Mutating a nanobody against a Fis family transcriptional regulator

A helical glutamate is the landmark of this site on a Fis family transcriptional regulator from an unclassified Pseudoalteromonas. The starting nanobody's binding loops, CDR1, CDR2 and CDR3, converge on it, while CDR3 also covers a nearby hydrophobic patch and pairs with a target strand.

Target sequence: MTKTDKKRDKQLRDLLTEMCDGRCKAITGFCWLTHKIDWKSPQKSLTLTLVFATDDELETFLASETRITLEDELVRALKTIGLSPINKAKQLAYDSEQQCQIHHRGNWAKRLK

Starting nanobody: ELQLVESGGGLVQAGGSLTVSCAASGFTISENVMGWSRQAPGKERELVAAILISGKTLYADTVKGRFTISRDNAKNTLYLQMNSLKPEDTAMYYCAAILYTVDGGPIRYEDYWGQGTQVTVSG

A model of the two together, with the target as the first chain:
Amino acid sequence: MTKTDKKRDKQLRDLLTEMCDGRCKAITGFCWLTHKIDWKSPQKSLTLTLVFATDDELETFLASETRITLEDELVRALKTIGLSPINKAKQLAYDSEQQCQIHHRGNWAKRLK
Amino acid sequence: ELQLVESGGGLVQAGGSLTVSCAASGFTISENVMGWSRQAPGKERELVAAILISGKTLYADTVKGRFTISRDNAKNTLYLQMNSLKPEDTAMYYCAAILYTVDGGPIRYEDYWGQGTQVTVSG
């Protein structure tokens, strides 16, 4: 990573941390958010994964207007650091601790690979 | 090919009942989150009801106790039973699916919508 990439990476981490501590923390069942990015092609490679405790809580969120509001807020926030537009259908992912337990015995490093 | 086809809409008097249905093809409704949304003229689309993969049901506050969402997995068909209808329930009713893309990791979702079926409640 270049010096500029490290600065941008910190901006992204700070932005996502603020999102988690604010909007996401109020969502029933939300656990944590993680990202992957390749600074050689940041806009196309950025993926965000929002993790919920259970499948029912995740599915309730997905059916809600809260999902639409959160996704719009994320896109606006990413624009402030030059990472917009993104393809939501391909670059936003959702998951649950329940699914990770079922398919990867709780091993998130393997599930997120 | 994925399709959602709504039917059963029509004109009904206030206080009446109506059932709308949504025939799904190209995917299995019991493996996905299914729902009903509605849009009245000049208003934004709003969620009316959803049924989760587990079978748990969710309702908008404006329809709780009057509307019932259900699915018939054998017919791959989603239903909305609407009772005690009010003029405010007049809208285009859309069947919706939130479809999973599963590849052994985090899940991506796509929203699909039908063409809608009109429900008109006259006072």

All structures and binding outcomes here are computed, so experiments might show something different. Residues are numbered sequentially along each chain, not by an antibody scheme. Each candidate is built from and compared with the parent sequence, meaning the best design so far.

1. Applied to this binder, Y109→S in CDR3 is predicted to be highly detrimental to binding. The tyrosine rests against target L62 and Y94, whereas serine makes no lasting contact. A small polar side chain probably leaves this hydrophobic patch uncovered. The mutation is dropped.

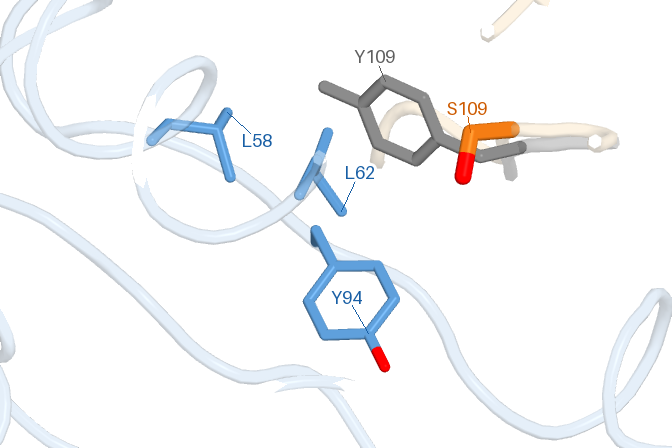
Y109→S beside target L58, L62 and Y94, with the old side chain gray, the new one orange and target residues blue. Dashes in these pictures mark polar contacts in a single prediction; the text goes by what most predictions agree on, which may be fewer bonds.

2. I53→T in CDR2 yields a binder expected to grip the target more firmly than the parent sequence. Isoleucine lies against target E59, the landmark glutamate, and hydrogen-bonds to it through the backbone. Threonine keeps both interactions and adds a side-chain hydrogen bond, suggesting that the carboxylate benefits from a donor here. T53 is carried forward.

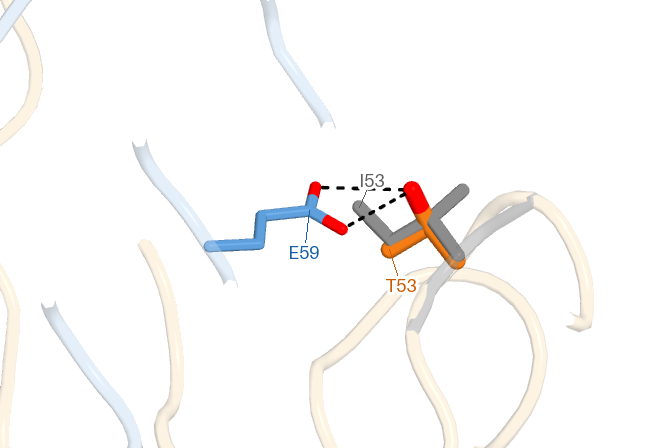
I53→T beside target E59.

3. After L52→R in CDR2, the binder is predicted to bind far more loosely. Leucine sits against target D56 and E59, so a positive charge might seem attractive. However, this candidate cannot be placed reliably on the target, leaving no new contacts to interpret. Arginine may simply be too long for the space. L52 stays.

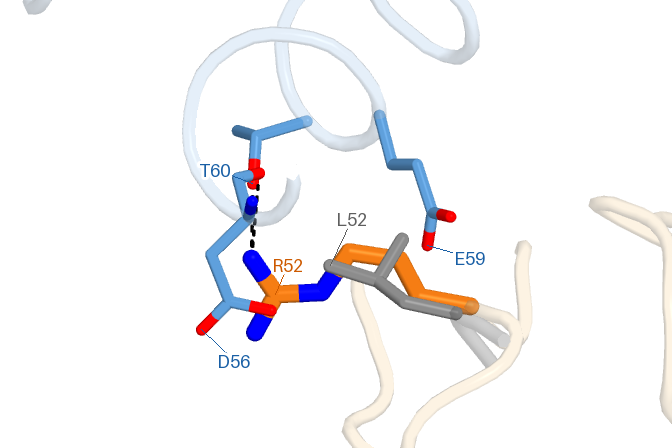
L52→R with target D56, E59 and T60.

4. The binder bearing R108→F in CDR3 is predicted to stick about as well as the parent sequence. Arginine hydrogen-bonds to the backbone of target K90 and leans on K90 and A93. Phenylalanine gives up that bond but spreads along the target from A89 to A93, apparently an even trade in this setting. The candidate is set aside.

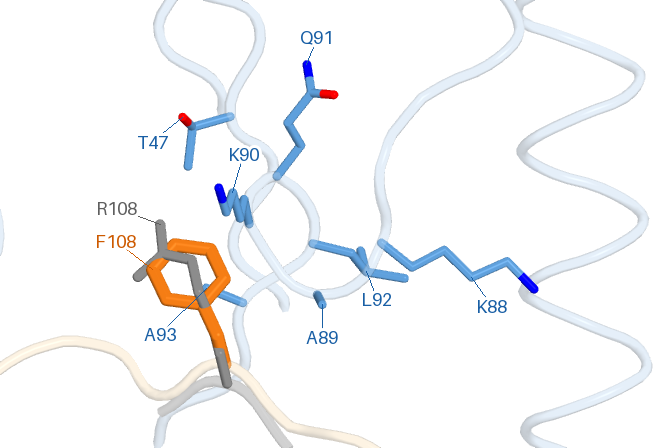
R108→F with target T47 and the stretch from K88 to A93.

5. The candidate combining I98→V and Y100→F in CDR3 is expected to bind about as avidly as the parent sequence. The shorter valine keeps target L62 but loses A63. Phenylalanine settles against target E59 and L62, where the parent's tyrosine only grazes E59. Loss and gain may cancel, and neither mutation is kept.

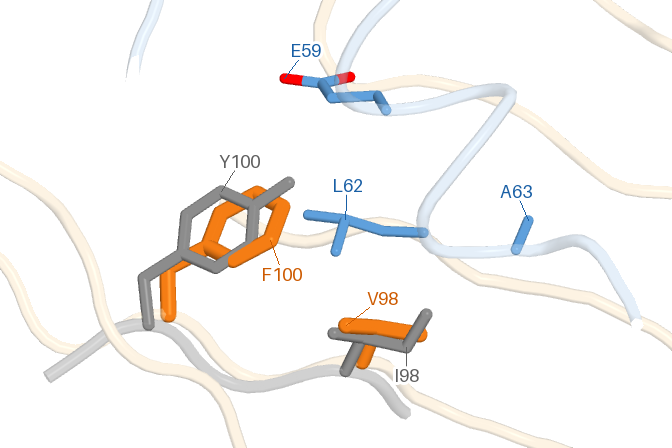
I98→V and Y100→F with target E59, L62 and A63.

6. G104→E in CDR3 makes little difference to predicted binding. Glycine's backbone hydrogen bond to target R111 disappears, and glutamate merely brushes target H104 and R111. That bond therefore seems to contribute little. The parent sequence stands.

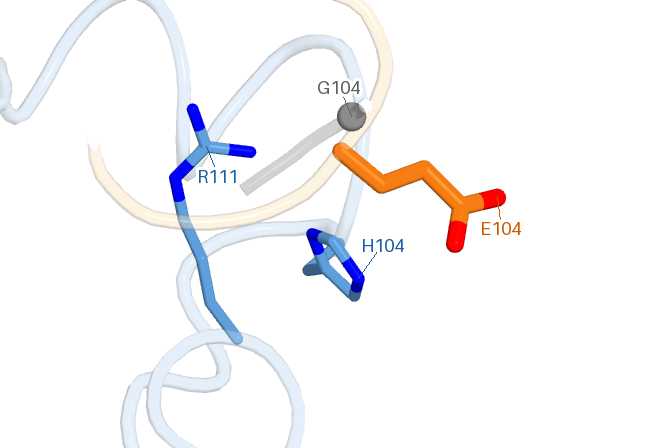
G104→E near target H104 and R111.

7. A50→I in CDR2 is predicted to be detrimental to binding. Alanine hardly reaches target A63, while isoleucine presses against it, and binder P106 loses contact with target D95. The extra bulk may shift how the nanobody sits, so an added contact need not be a gain. A50 is retained.

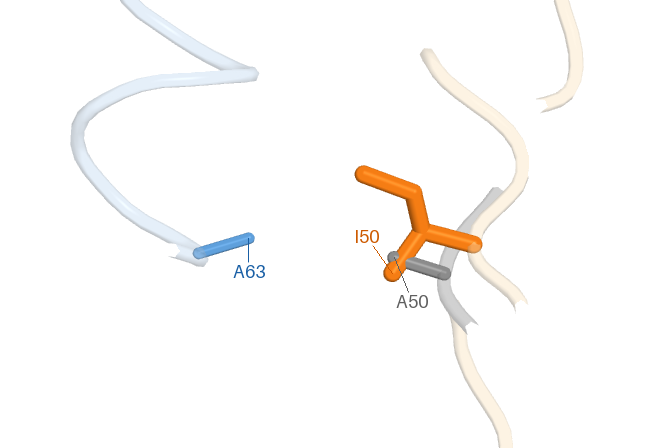
A50→I facing target A63.

8. V33→L in CDR1 with Y109→F in CDR3 yields a binder expected to hold on about as firmly as the parent sequence. Leucine extends from target E59 to L62 and A63. Phenylalanine keeps target L62 and Y94 and adds target L58, but forfeits the hydrogen bonds that the parent's tyrosine makes to R67 and E71. Elsewhere, binder G104 and I107 gain contacts while I98 and P106 lose some. The changes appear to balance, and neither mutation is adopted.

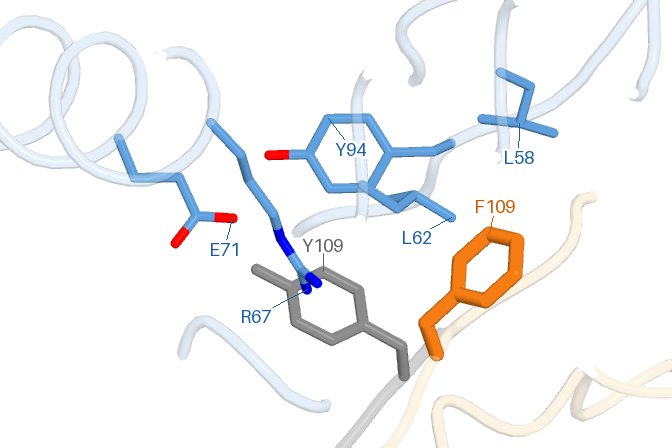
Y109→F among target L58, L62, R67, E71 and Y94.

9. After Y100→R and P106→L in CDR3, the binder is predicted to bind tighter. Position 106 moves from target T49, D95 and L112 to T47 and A93, strand residues that could suit leucine's nonpolar side chain. Binder Y109 gains contact with target L58 and a backbone hydrogen bond to R67. On the other hand, position 100 exchanges a glancing touch of target E59 for a place near the like-charged R111, and binder G105 loses its bond to that arginine. Better CDR3 packing may outweigh these costs, though neither mutation can be credited alone. Both enter the parent sequence.

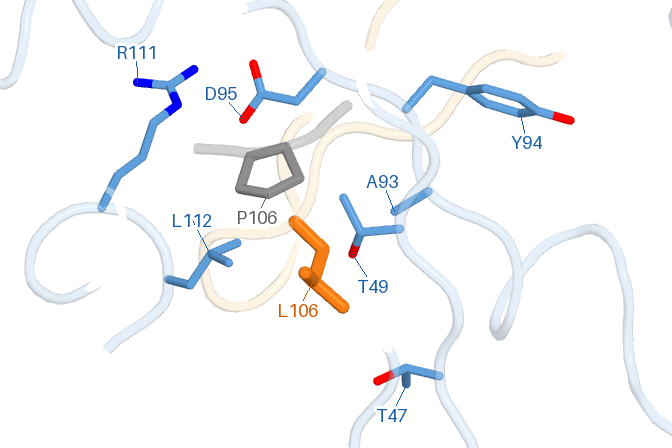
P106→L with target T47, T49, A93, D95 and L112.

10. The binder bearing I98→V alone is modelled as sticking about as well as the parent sequence. Valine again holds target L62 and lets go of A63, which suggests that isoleucine's extra reach is dispensable. I98 remains.

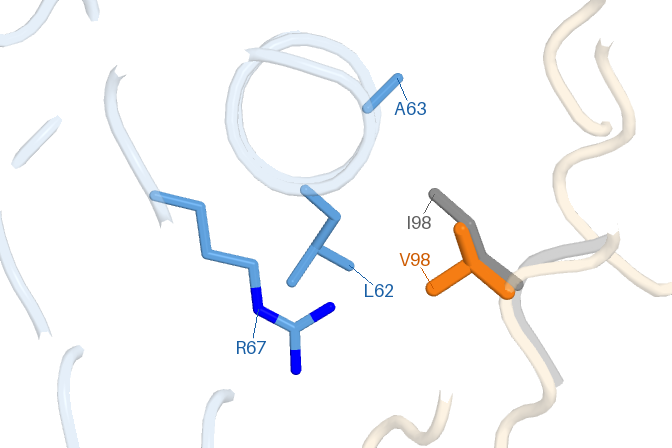
I98→V beside target L62, A63 and R67.

11. The R108→F candidate, built on the current parent sequence, is predicted to bind more avidly than that parent. Arginine here touches target K90 and hydrogen-bonds to the backbone of A89, while phenylalanine again lies along A89 to A93. The same mutation was neutral before R100 and L106 arrived. Because L106 also touches target A93, the two hydrophobic side chains may support each other. A mutation's value can depend on its neighbours, and this time F108 is carried forward.

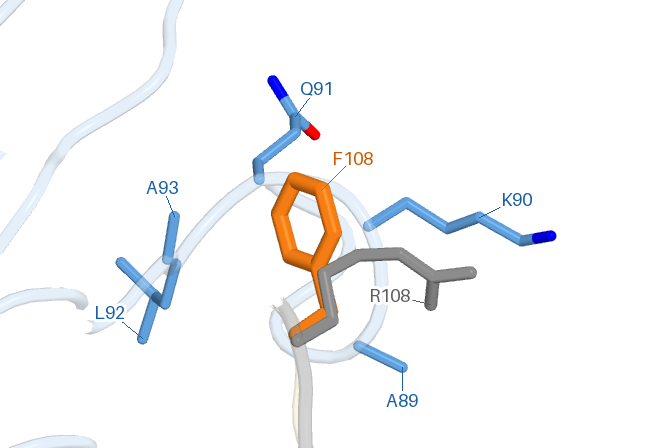
R108→F along target A89, K90, Q91, L92 and A93.

12. Y109→L is expected to impair binding. Leucine keeps target L62 and Y94 but loses target L58 and the backbone bond to R67, and binder I98 slips off target A63. A new salt bridge from binder R100 to target E59 and a contact from F108 to target T47 apparently fail to compensate. The patch seems to prefer a broad aromatic ring, and Y109 stays.

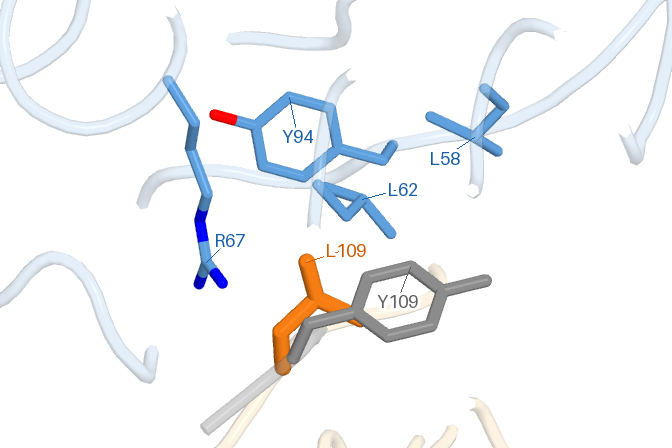
Y109→L with target L58, L62, R67 and Y94.

13. Applied to this binder, T53→H is predicted to be neutral for binding. Histidine reproduces threonine's packing and its backbone and side-chain hydrogen bonds to target E59. This supports the idea that a donor matters more here than a particular shape. T53 is kept.

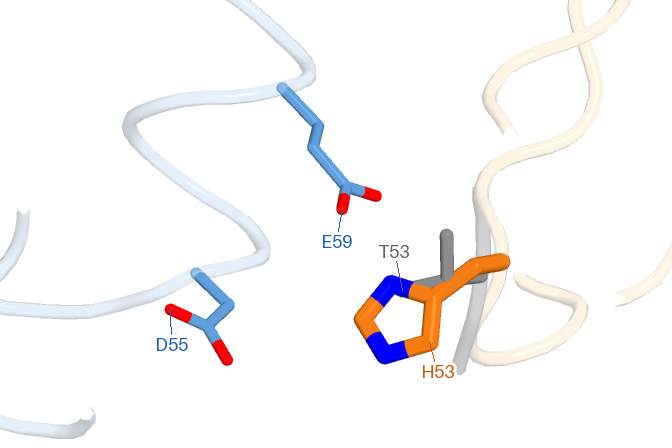
T53→H near target D55 and E59.

14. L52→V yields a binder computed to grip about as firmly as the parent sequence. Valine stays against target E59 but no longer reaches D56. Read alongside the arginine candidate, this suggests that a compact nonpolar side chain is enough. The parent sequence is unchanged.

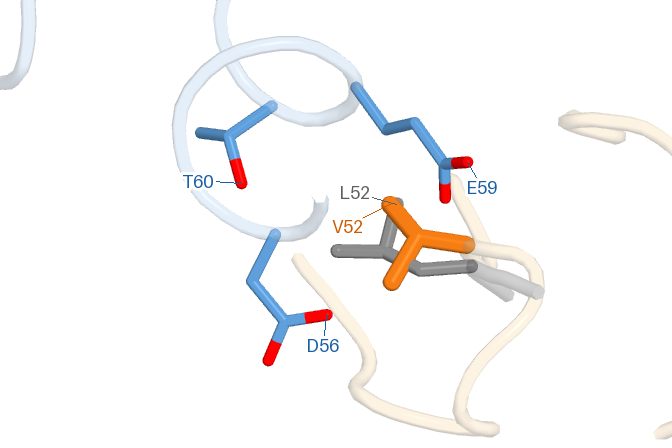
L52→V with target D56, E59 and T60.

15. After T28→A in CDR1, the binder is expected to bind as before. Neither residue makes a persistent contact with the target, which plausibly explains the indifference. The mutation is not taken up.

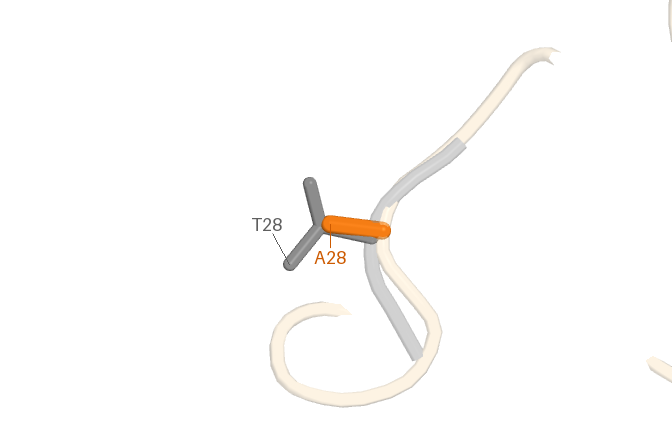
T28→A, with no target residue close enough to be drawn.

16. The binder bearing V33→L and F108→T is predicted to stick worse than the parent sequence. Leucine again adds target L62 and A63, while binder I98 loses A63. Threonine hydrogen-bonds to the backbone of target A89 but gives up the ring's contacts with Q91 and L92. Reduced coverage there is a plausible cause, although the paired mutations prevent a firm assignment. Both are discarded.

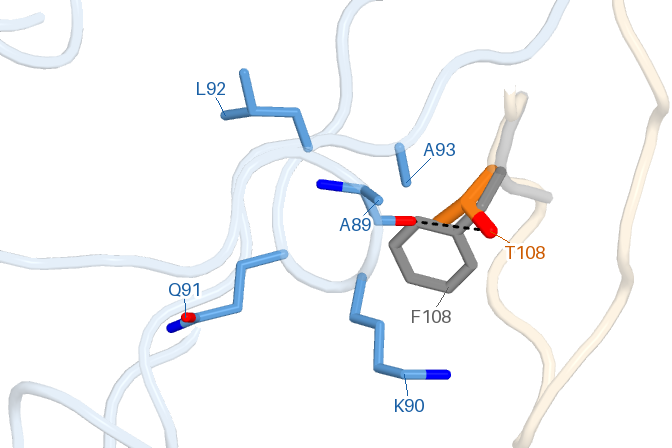
F108→T along target A89 to A93.

17. The S54→R candidate, altered in CDR2, is modelled as binding about as well as the parent sequence. Serine's hydrogen bond to target D56 gives way to a salt bridge with the adjacent D55. One polar interaction seems to stand in for another, and S54 remains.

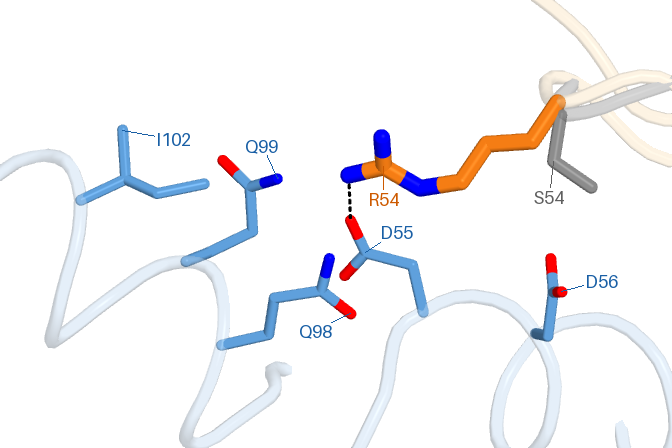
S54→R with target D55, D56, Q98, Q99 and I102.

18. S54→D in CDR2 together with D111→S in CDR3 leaves predicted binding much the same. The new aspartate replaces a hydrogen bond to target D56 with a nearby like charge, and the serine loses the salt bridge to target R67. Binder framework residue L47 gains a backbone hydrogen bond to target E65, but the contacts do not readily explain why the losses are tolerated. Neither mutation is kept.

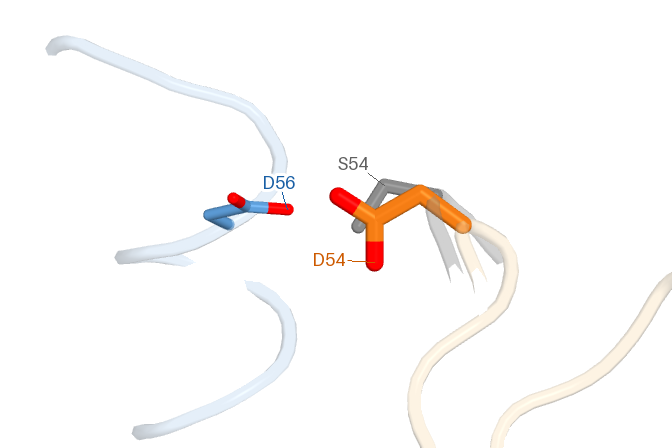
S54→D beside target D56.

The best design overall is candidate 11, which carries I53→T, Y100→R, P106→L and R108→F. It is predicted to bind far better than the starting nanobody, and its interface is modelled with confidence.

Final sequence: ELQLVESGGGLVQAGGSLTVSCAASGFTISENVMGWSRQAPGKERELVAAILTSGKTLYADTVKGRFTISRDNAKNTLYLQMNSLKPEDTAMYYCAAILRTVDGGLIFYEDYWGQGTQVTVSG

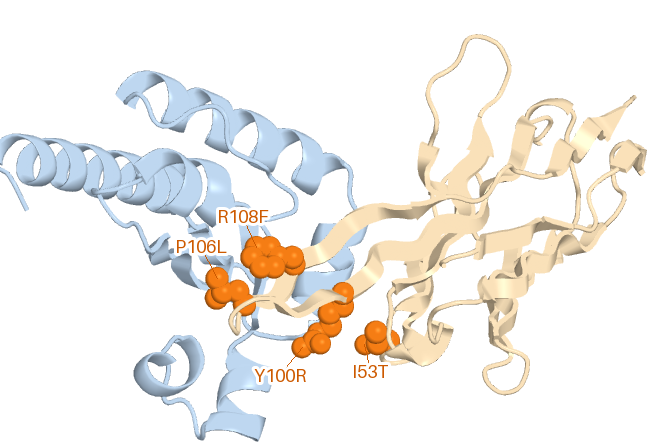
The final complex, with the target pale blue, the binder pale orange and the side chains that differ from the start as orange spheres.

For this target, the predictions favor a binder that combines hydrogen bonding at target E59 with broad hydrophobic coverage from CDR3. Around the glutamate, that means a donor such as threonine or histidine at binder position 53 and a compact nonpolar residue at 52. In CDR3, it means an aromatic ring at 109 over target L58, L62 and Y94, and phenylalanine at 108 along target A89 to A93, which helps in the company of binder R100 and L106. Beside these, the backbone of binder I107 pairs with target Y94.

Binder positions 28, 54, 98, 104 and 111 appear tolerant of the substitutions tried, even where a hydrogen bond or salt bridge is lost. The predictions argue against serine or leucine at 109, arginine at 52, the bulk of isoleucine at 50, and threonine at 108 combined with leucine at 33.